# Editing a nanobody against an HDIG domain-containing protein

The surface covered by this nanobody consisted of two helical stretches and the loops that follow them on an HDIG domain-containing protein from Gammaproteobacteria. It offered hydrophobic side chains, a neighbouring glutamate and glutamine, and exposed loop backbone. No experiment stands behind these structures or binding outcomes; all are computed predictions.

Target sequence: MSDIIKEIEALYLDYGSQTYEEKCSQLQHAQQCGTLAIEQGFDDELALAAFLHDIGHFIAQRNNTKGFTDFGHPAHDNIGAAFLAKHGFSRRIVMLVKEHVKVKRYLAASQPGYLEQLSHASKITLTQQGGAMTAQEVENYQKIAHLKDILTLRTLDDSGKLPQMTCKPLSYWLIQIAEHLRCK

Starting nanobody: QVQLVESGGRLVQTGGSLRLSCAASGDLSNIRRMGWFRQAPGKEREFVAAIFRRTGSTYYADSVAGRFTISRDNAKNTVALQMNSLKPEDTAIYYCAANRDVLRPNEWDYWGQGTQVTVSS

The predicted pose of the binder on its target:
Amino acid sequence: MSDIIKEIEALYLDYGSQTYEEKCSQLQHAQQCGTLAIEQGFDDELALAAFLHDIGHFIAQRNNTKGFTDFGHPAHDNIGAAFLAKHGFSRRIVMLVKEHVKVKRYLAASQPGYLEQLSHASKITLTQQGGAMTAQEVENYQKIAHLKDILTLRTLDDSGKLPQMTCKPLSYWLIQIAEHLRCK
Amino acid sequence: QVQLVESGGRLVQTGGSLRLSCAASGDLSNIRRMGWFRQAPGKEREFVAAIFRRTGSTYYADSVAGRFTISRDNAKNTVALQMNSLKPEDTAIYYCAANRDVLRPNEWDYWGQGTQVTVSS
């Protein structure tokens, strides 16, 4: 097992039991998001991005990065994306992880009913992240490259909070990570 | 179109066991998830259990976790609910349901007619 695979395993084992005020642990959330991507028939790279998208919380905690709240770290998207980029993950995975927080603000402004369906924790973090986008921000954001992928990952993130869902285990995702890094 | 037909509902005593079955027919190509809901007299319909088509992943309502087991037979297009350690509060009409989009968990597209389960003390 390569050094990076062991490092990622340790991050999930050491920090993944936290809930950040959601109904499931962060490890369960990651497993659910990845498993739901498989169930919907999305490609392996998107499923892997869904599994990895919150890894930045664990990195921030390990590094004692200031700013942690009961709801995790508000910059976990950027922290996770930087970590994945440093270790050779594809640009697509890095971009998906980086954008998954900001797109929540987009959906809150642009999709009727989206705000009402958010979990309590997600509503609180939305406010901490700047709230729903303005009309000008929506206009600009809707033109960005790869918006469809970004929206898809956000929908997986919002969906991965099922009670006690059986999922692909951490060992499966570690194998997928190893395959991803080998093929690059 | 998809058609769902439940069977197996009956009267049982507290502590007993019962197995419900749901037969699916029609065009099942877009079905992603099947599950069970129940509705007791005077209450809203509530989620019981679900199983995903591709991975066989399952999840349960807290009230039945550990007592009920959902399973499937993809060759026969059936889904079953094994109910153990039954309690009077499990008394309800049980509905089979199917869903085409796992990312819309509250949008169950197809429903059976229901089968009555009565648990007596």

Two binder loops made the initial contacts. In CDR2, F52, R54 and T55 gathered around target E39, while S57, T58 and Y59 followed the target loop from L162 to T166. In CDR3, D101, V102 and L103 surrounded target Q40. Every edit below was made in the binder, and each mutant was compared with the parent sequence, meaning the best design up to that point.

## 1. Y59T

Where Y59T was made, predicted affinity fell sharply. The tyrosine had rested against target L162, P163 and M165, whereas the mutant could not be placed reliably on the target. Threonine is short and branched, and probably could not cover that hydrophobic stretch as an aromatic ring did.

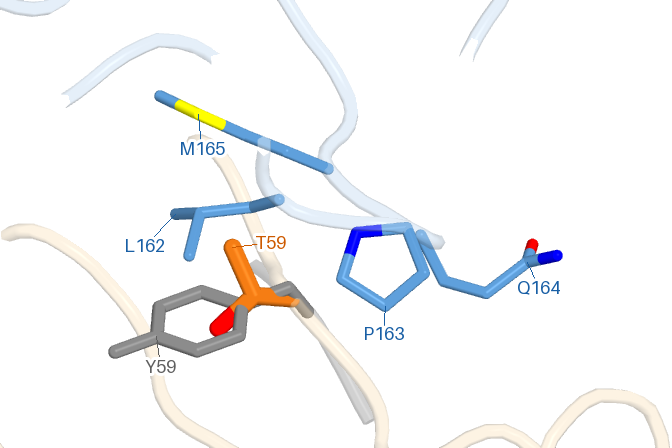
Y59T beside target L162, P163, Q164 and M165, with the old side chain gray, the new one orange and target residues blue. Each close-up shows one of several predicted models, with close polar atoms joined by dashes; only those that persist from model to model count as bonds in the text.

## 2. D101P

D101P was marked as probably a worse binder in the predictions. The aspartate had hydrogen-bonded to target Q40, and no dependable binding geometry emerged for the mutant. Proline lacks a polar side chain and restricts the backbone, so either lost bonding or a reshaped CDR3 could have been responsible.

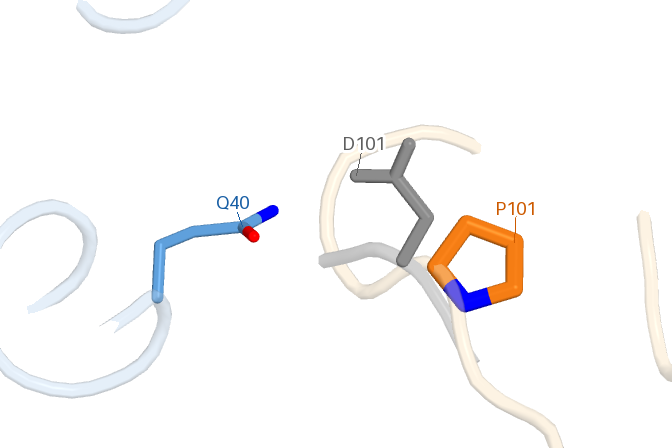
D101P beside target Q40.

## 3. D101N and L103H

Benchmarked against the parent sequence, the mutant with D101N and L103H ranked far lower for predicted binding. D101 had bonded to target Q40, and L103 had nestled among target Q40, F42, T155 and L156. The new arrangement was uncertain. A polar histidine might suit that largely hydrophobic patch poorly, but its effect could not be separated from removing the aspartate's charge.

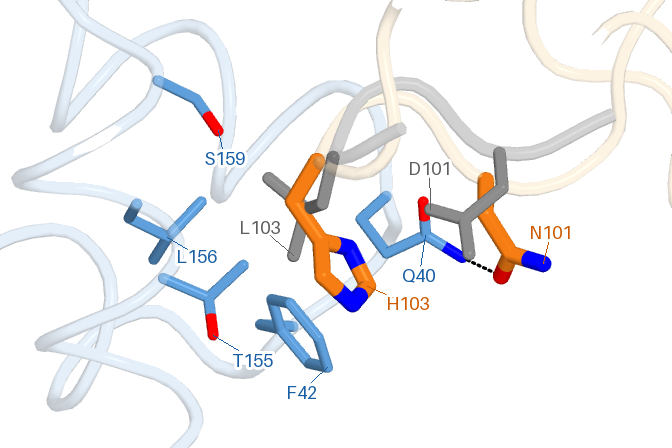
D101N and L103H with target Q40, F42, T155, L156 and S159.

## 4. S57K

With S57K, modelled affinity dropped steeply. The serine had hydrogen-bonded to the backbone of target T166, and the lysine mutant gave no trustworthy complex to inspect. A long, positively charged side chain may have been unwelcome so near target K168.

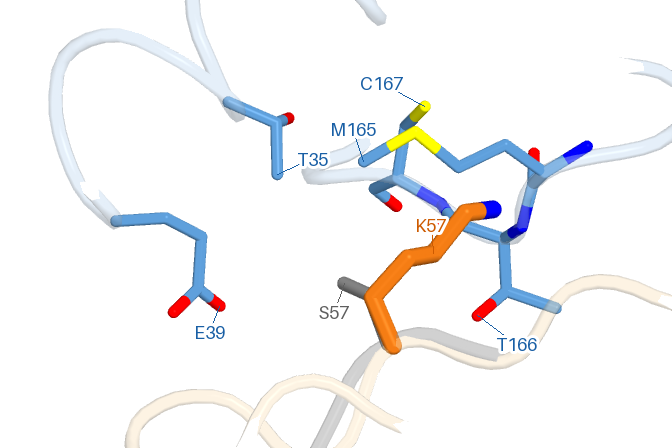
S57K, laid onto the earlier design's pose, with target T35, E39, M165, T166 and C167.

## 5. F52N and S57Q

The prediction for F52N with S57Q read as probably a much worse binder. F52 had contacted target L36, E39, L162 and M165, while S57 had bonded to target T166. The mutant's placement was unresolved. Putting a polar amide against hydrophobic residues was one plausible cost and lengthening residue 57 another.

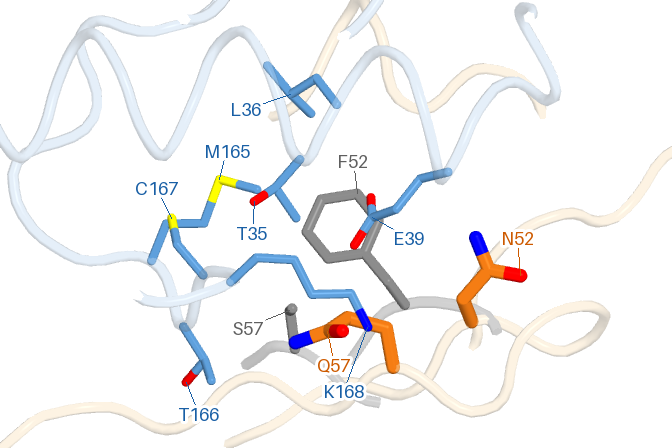
F52N and S57Q with target residues including L36, E39, M165 and T166.

## 6. F52L and R54K

Set against the parent sequence, the mutant carrying F52L and R54K ranked far lower for computed binding. F52 had sat between the target's helix and loop, and R54 had lain against target E39 while bonding to it through the binder backbone. Both edits preserved general chemical character, yet no reliable complex resulted. The contacts did not reveal which edit mattered.

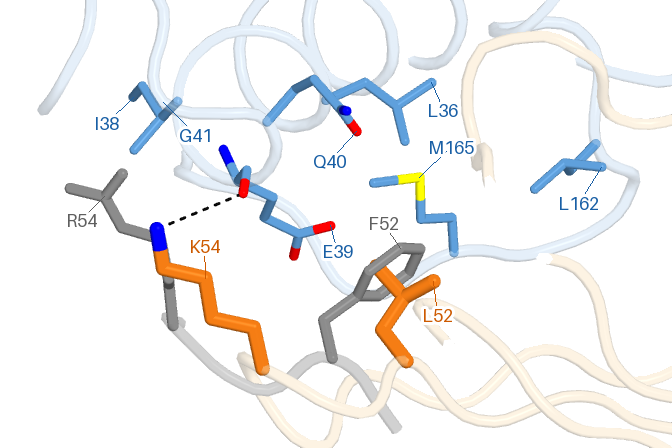
F52L and R54K with target residues including L36, E39, L162 and M165.

## 7. S57H

Where S57H was made, predicted affinity was roughly preserved. Histidine kept the bond to the target T166 backbone, bonded further to that residue and leaned against target T35, T166 and C167. Binder Y60 and A65 also reached target P163 and Q164, respectively. The extra contacts brought no clear benefit, and the edit was not kept.

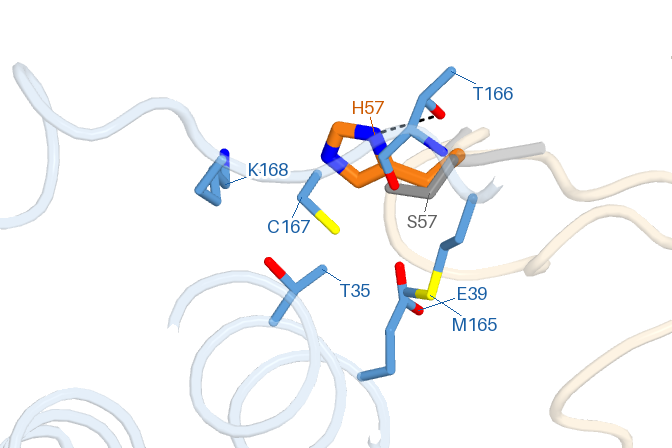
S57H with target residues including T35, T166 and C167.

## 8. S57A

S57A was predicted to be probably a neutral change. Alanine gave up the hydrogen bond and only grazed target T35, E39, M165 and T166. This suggested that the serine hydroxyl was dispensable, and that losing it did not explain the lysine result. The starting design remained the parent sequence.

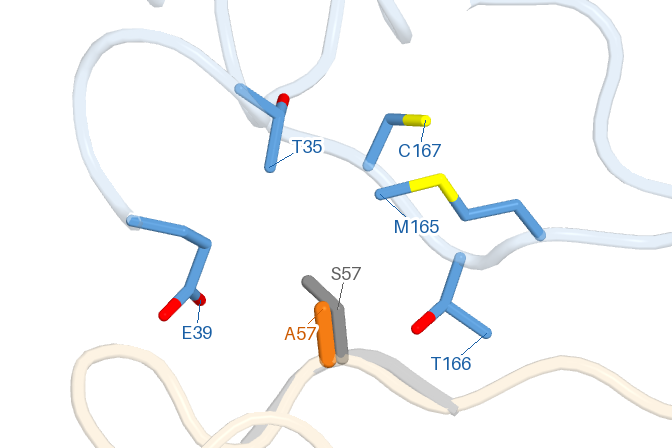
S57A with target T35, E39, M165, T166 and C167.

## 9. T58F

Compared with the parent sequence, the T58F mutant ranked far higher for predicted binding. Residue 58 retained its backbone hydrogen bonding to target T166, and the new ring also settled against that residue. The phenylalanine probably buried more surface while leaving the backbone pairing intact. T58F was carried forward into the parent sequence.

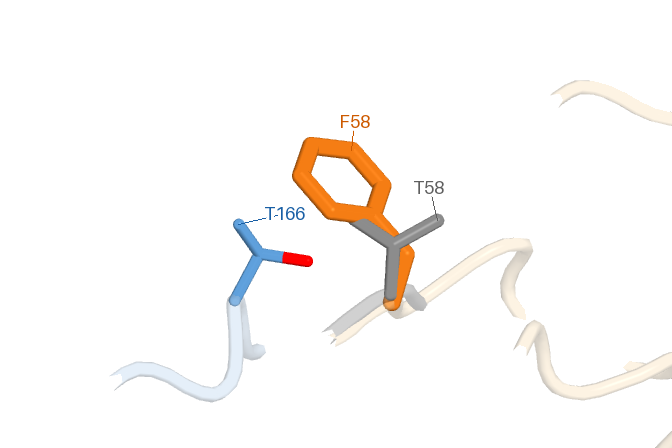
T58F beside target T166.

## 10. D101G and V102P

When D101G and V102P were made together, expected affinity fell a long way. Glycine lost the aspartate's bond to target Q40. The valine had contacted target L36, E39 and Q40 and bonded to Q40 through its backbone, whereas proline, which has no backbone NH, merely brushed Q40. Binder L103 also left target F42, T155 and L156, although T55 gained contact with target T35 and I38. The pair probably distorted CDR3.

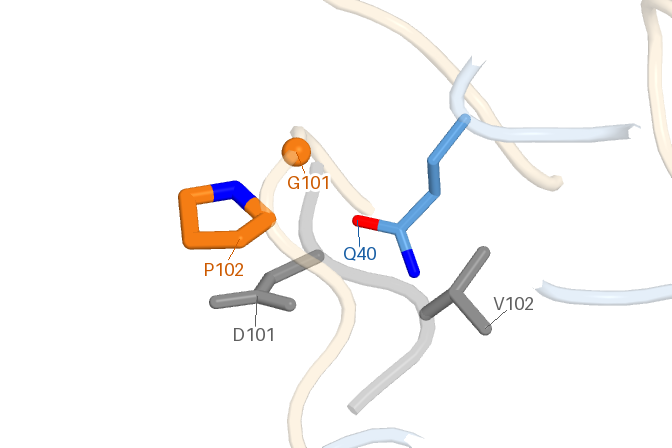
D101G and V102P beside target Q40, with the old binder laid onto the new pose.

## 11. S57Y

S57Y came out of the predictions as probably a worse binder. Tyrosine spread over target T35, T166, C167 and K168 without the serine's hydrogen bond, and bonds appeared elsewhere to target E39, S159 and Q164. Since alanine had managed without the serine's bond, the contacts did not explain the decline. A ring larger than histidine's may have fitted awkwardly.

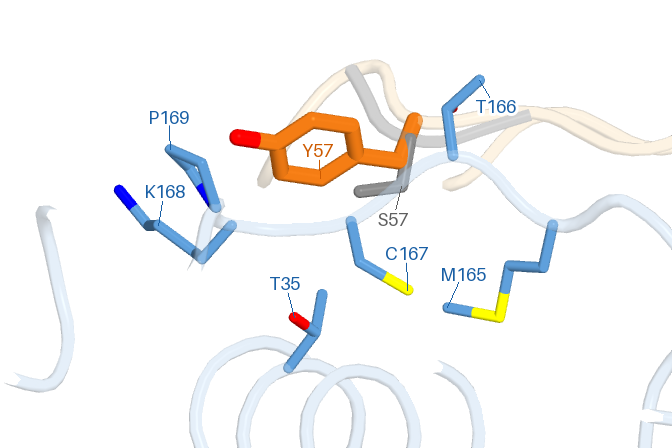
S57Y with target residues including T35, T166, C167 and K168.

## 12. T55N and V102T

Benchmarked against the parent sequence, the mutant with T55N and V102T ranked far lower for modelled binding. N55 kept the backbone bond to target E39 but lost the side-chain bond and the packing against target E39 and K168. T102 added a bond to target Q40 but lost the valine's packing against L36, E39 and Q40. Both positions became more polar, and the lost packing plausibly outweighed gains here and elsewhere, although neither edit was tested alone.

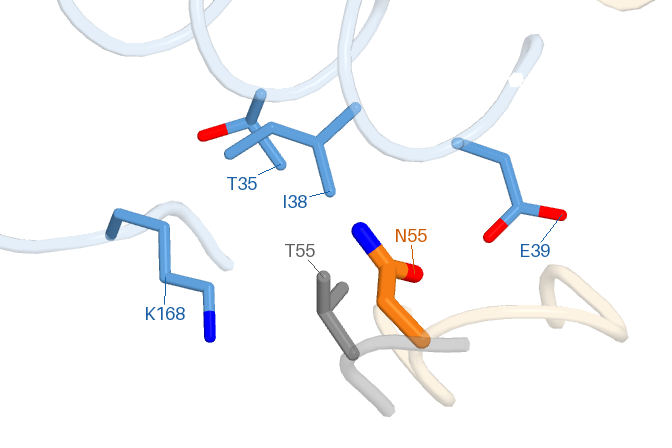
T55N with target T35, I38, E39 and K168.

## 13. T55S and S57V

With T55S and S57V in place, computed affinity dropped sharply. S55 still bonded to target E39 through its side chain but lost the threonine's packing and backbone bond. V57 exchanged a hydrogen bond for contact with target T35, E39, M165 and T166. Binder R54, D101 and V102 also lost interactions with target E39 or Q40, suggesting a wider shift that either edit could have caused.

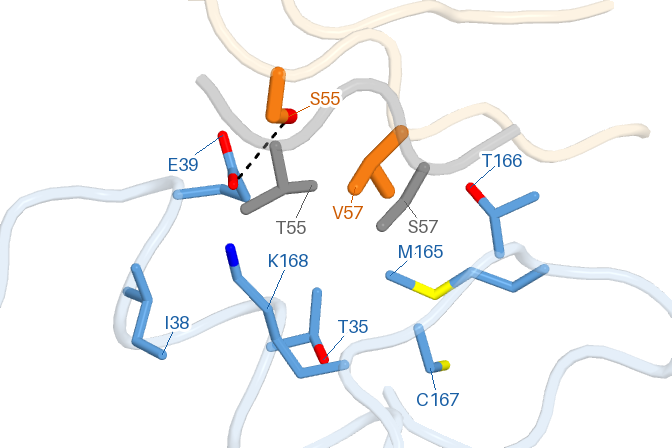
T55S and S57V with target residues including T35, E39, M165 and T166.

## 14. L103Y

The prediction labelled L103Y as probably a worse binder. Tyrosine kept contact with target T155 and L156, reached Q40 and bonded to S159 through its backbone, but no longer met F42. Binder R32 moved against target Q40, while D101 lost its bond there. The patch seemed better suited to leucine than to a larger ring with a polar tip.

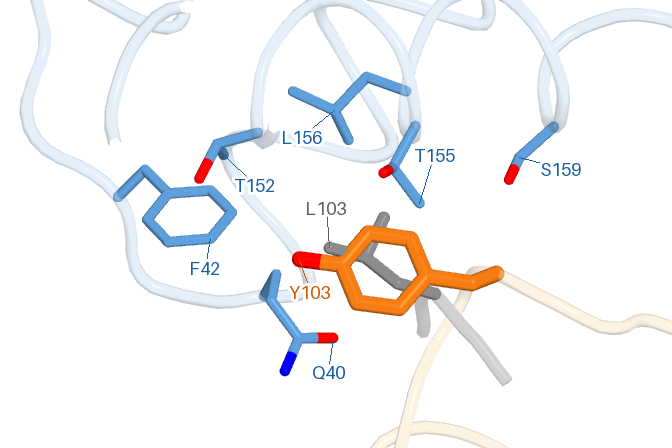
L103Y with target Q40, F42, T152, T155, L156 and S159.

## 15. D101L

Relative to the parent sequence, the D101L mutant ranked lower for predicted binding. A hydrogen bond to target Q40 became a glancing contact, although the binder's L103 backbone gained a bond to target S159. The leucine probably found little hydrophobic surface to cover. The parent sequence still carried only T58F.

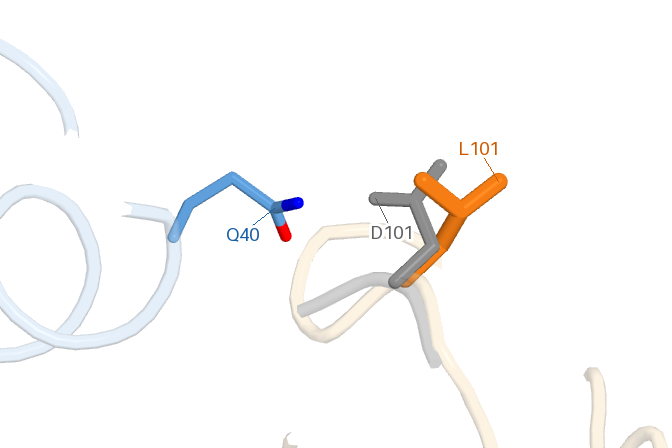
D101L beside target Q40.

## 16. F52L and P105I

Where F52L and P105I were made, predicted affinity climbed. L52 kept contact with target E39 and M165 but gave up L36, and I105 lightly touched target S159, whereas proline had made no steady contact. The binder's R53 backbone gained a bond to target E39 and T55 reached target T35 and I38, while D101 lost its bond to Q40.

A smaller residue 52 or a CDR3 freed of proline may have let the loops settle differently, but neither edit could be credited alone. F52L had fared very badly alongside R54K in an earlier parent sequence, so its context mattered. Both F52L and P105I were carried forward.

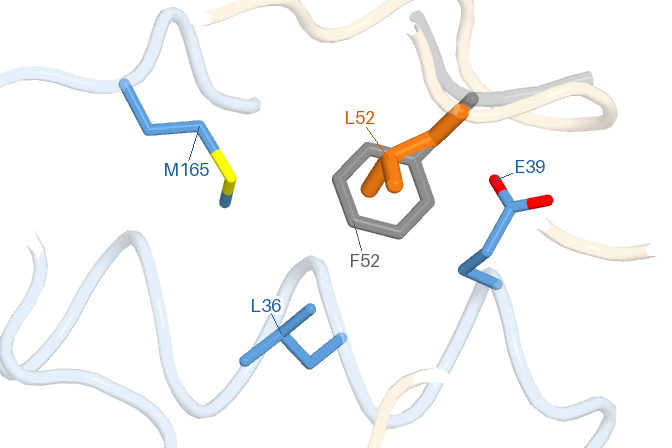
F52L with target L36, E39 and M165.

## 17. T55V

T55V was marked as probably a better binder in the predictions. Valine kept the backbone bond to target E39 and the packing against I38 and E39, while losing the hydroxyl's bond to E39 and the contact with T35. The binder's R100 backbone gained a bond to target Q40. Valine resembles threonine with a methyl in place of the hydroxyl, so branched nonpolar bulk probably mattered more than side-chain bonding. That reading also fitted the mutants containing T55N and T55S. The edit was kept.

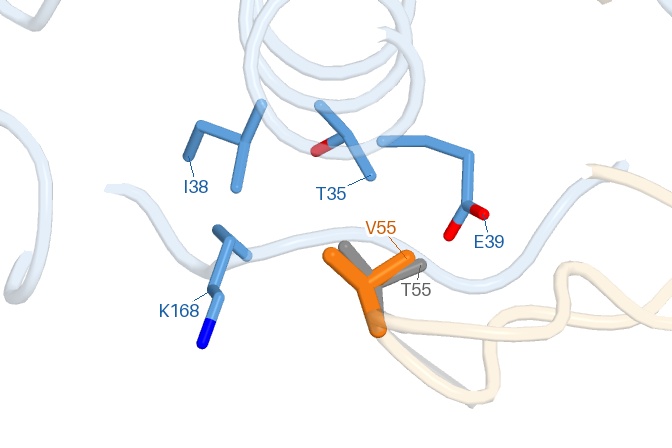
T55V with target T35, I38, E39 and K168.

## What this target wants from a binder

The best design combined F52L, T55V, T58F and P105I. It ranked far above the start for predicted binding, and its interface was modelled with confidence.

Final nanobody: QVQLVESGGRLVQTGGSLRLSCAASGDLSNIRRMGWFRQAPGKEREFVAAILRRVGSFYYADSVAGRFTISRDNAKNTVALQMNSLKPEDTAIYYCAANRDVLRINEWDYWGQGTQVTVSS

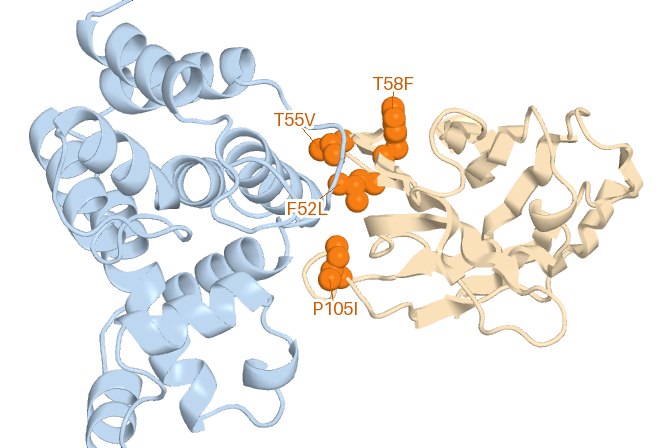
The whole final complex, with the target pale blue, the binder pale orange and side chains that differ from the start as orange spheres.

The predictions favored backbone hydrogen bonds surrounded by nonpolar packing. The backbone of binder R53, R54 and V55 engaged target E39, that of R100 and V102 engaged Q40, and that of F58 paired with T166.

Among side chains, they favored an aromatic ring at binder position 58 against target T166, tyrosine at 59 over L162 and M165, a small branched hydrophobe at 55 beside I38 and E39, and leucine at 103 against F42, T155 and L156. Support for binder L52, V102 and I105 came only from paired edits. Position 57 accepted serine, alanine or histidine, and aspartate remained preferred at 101 even though its hydrogen bond did not persist.

The predictions argued against lysine or tyrosine at 57, threonine at 59, proline or leucine at 101, and tyrosine at 103. More tentatively, they disfavored trading snug hydrophobic contacts for polar groups, even when a new hydrogen bond appeared.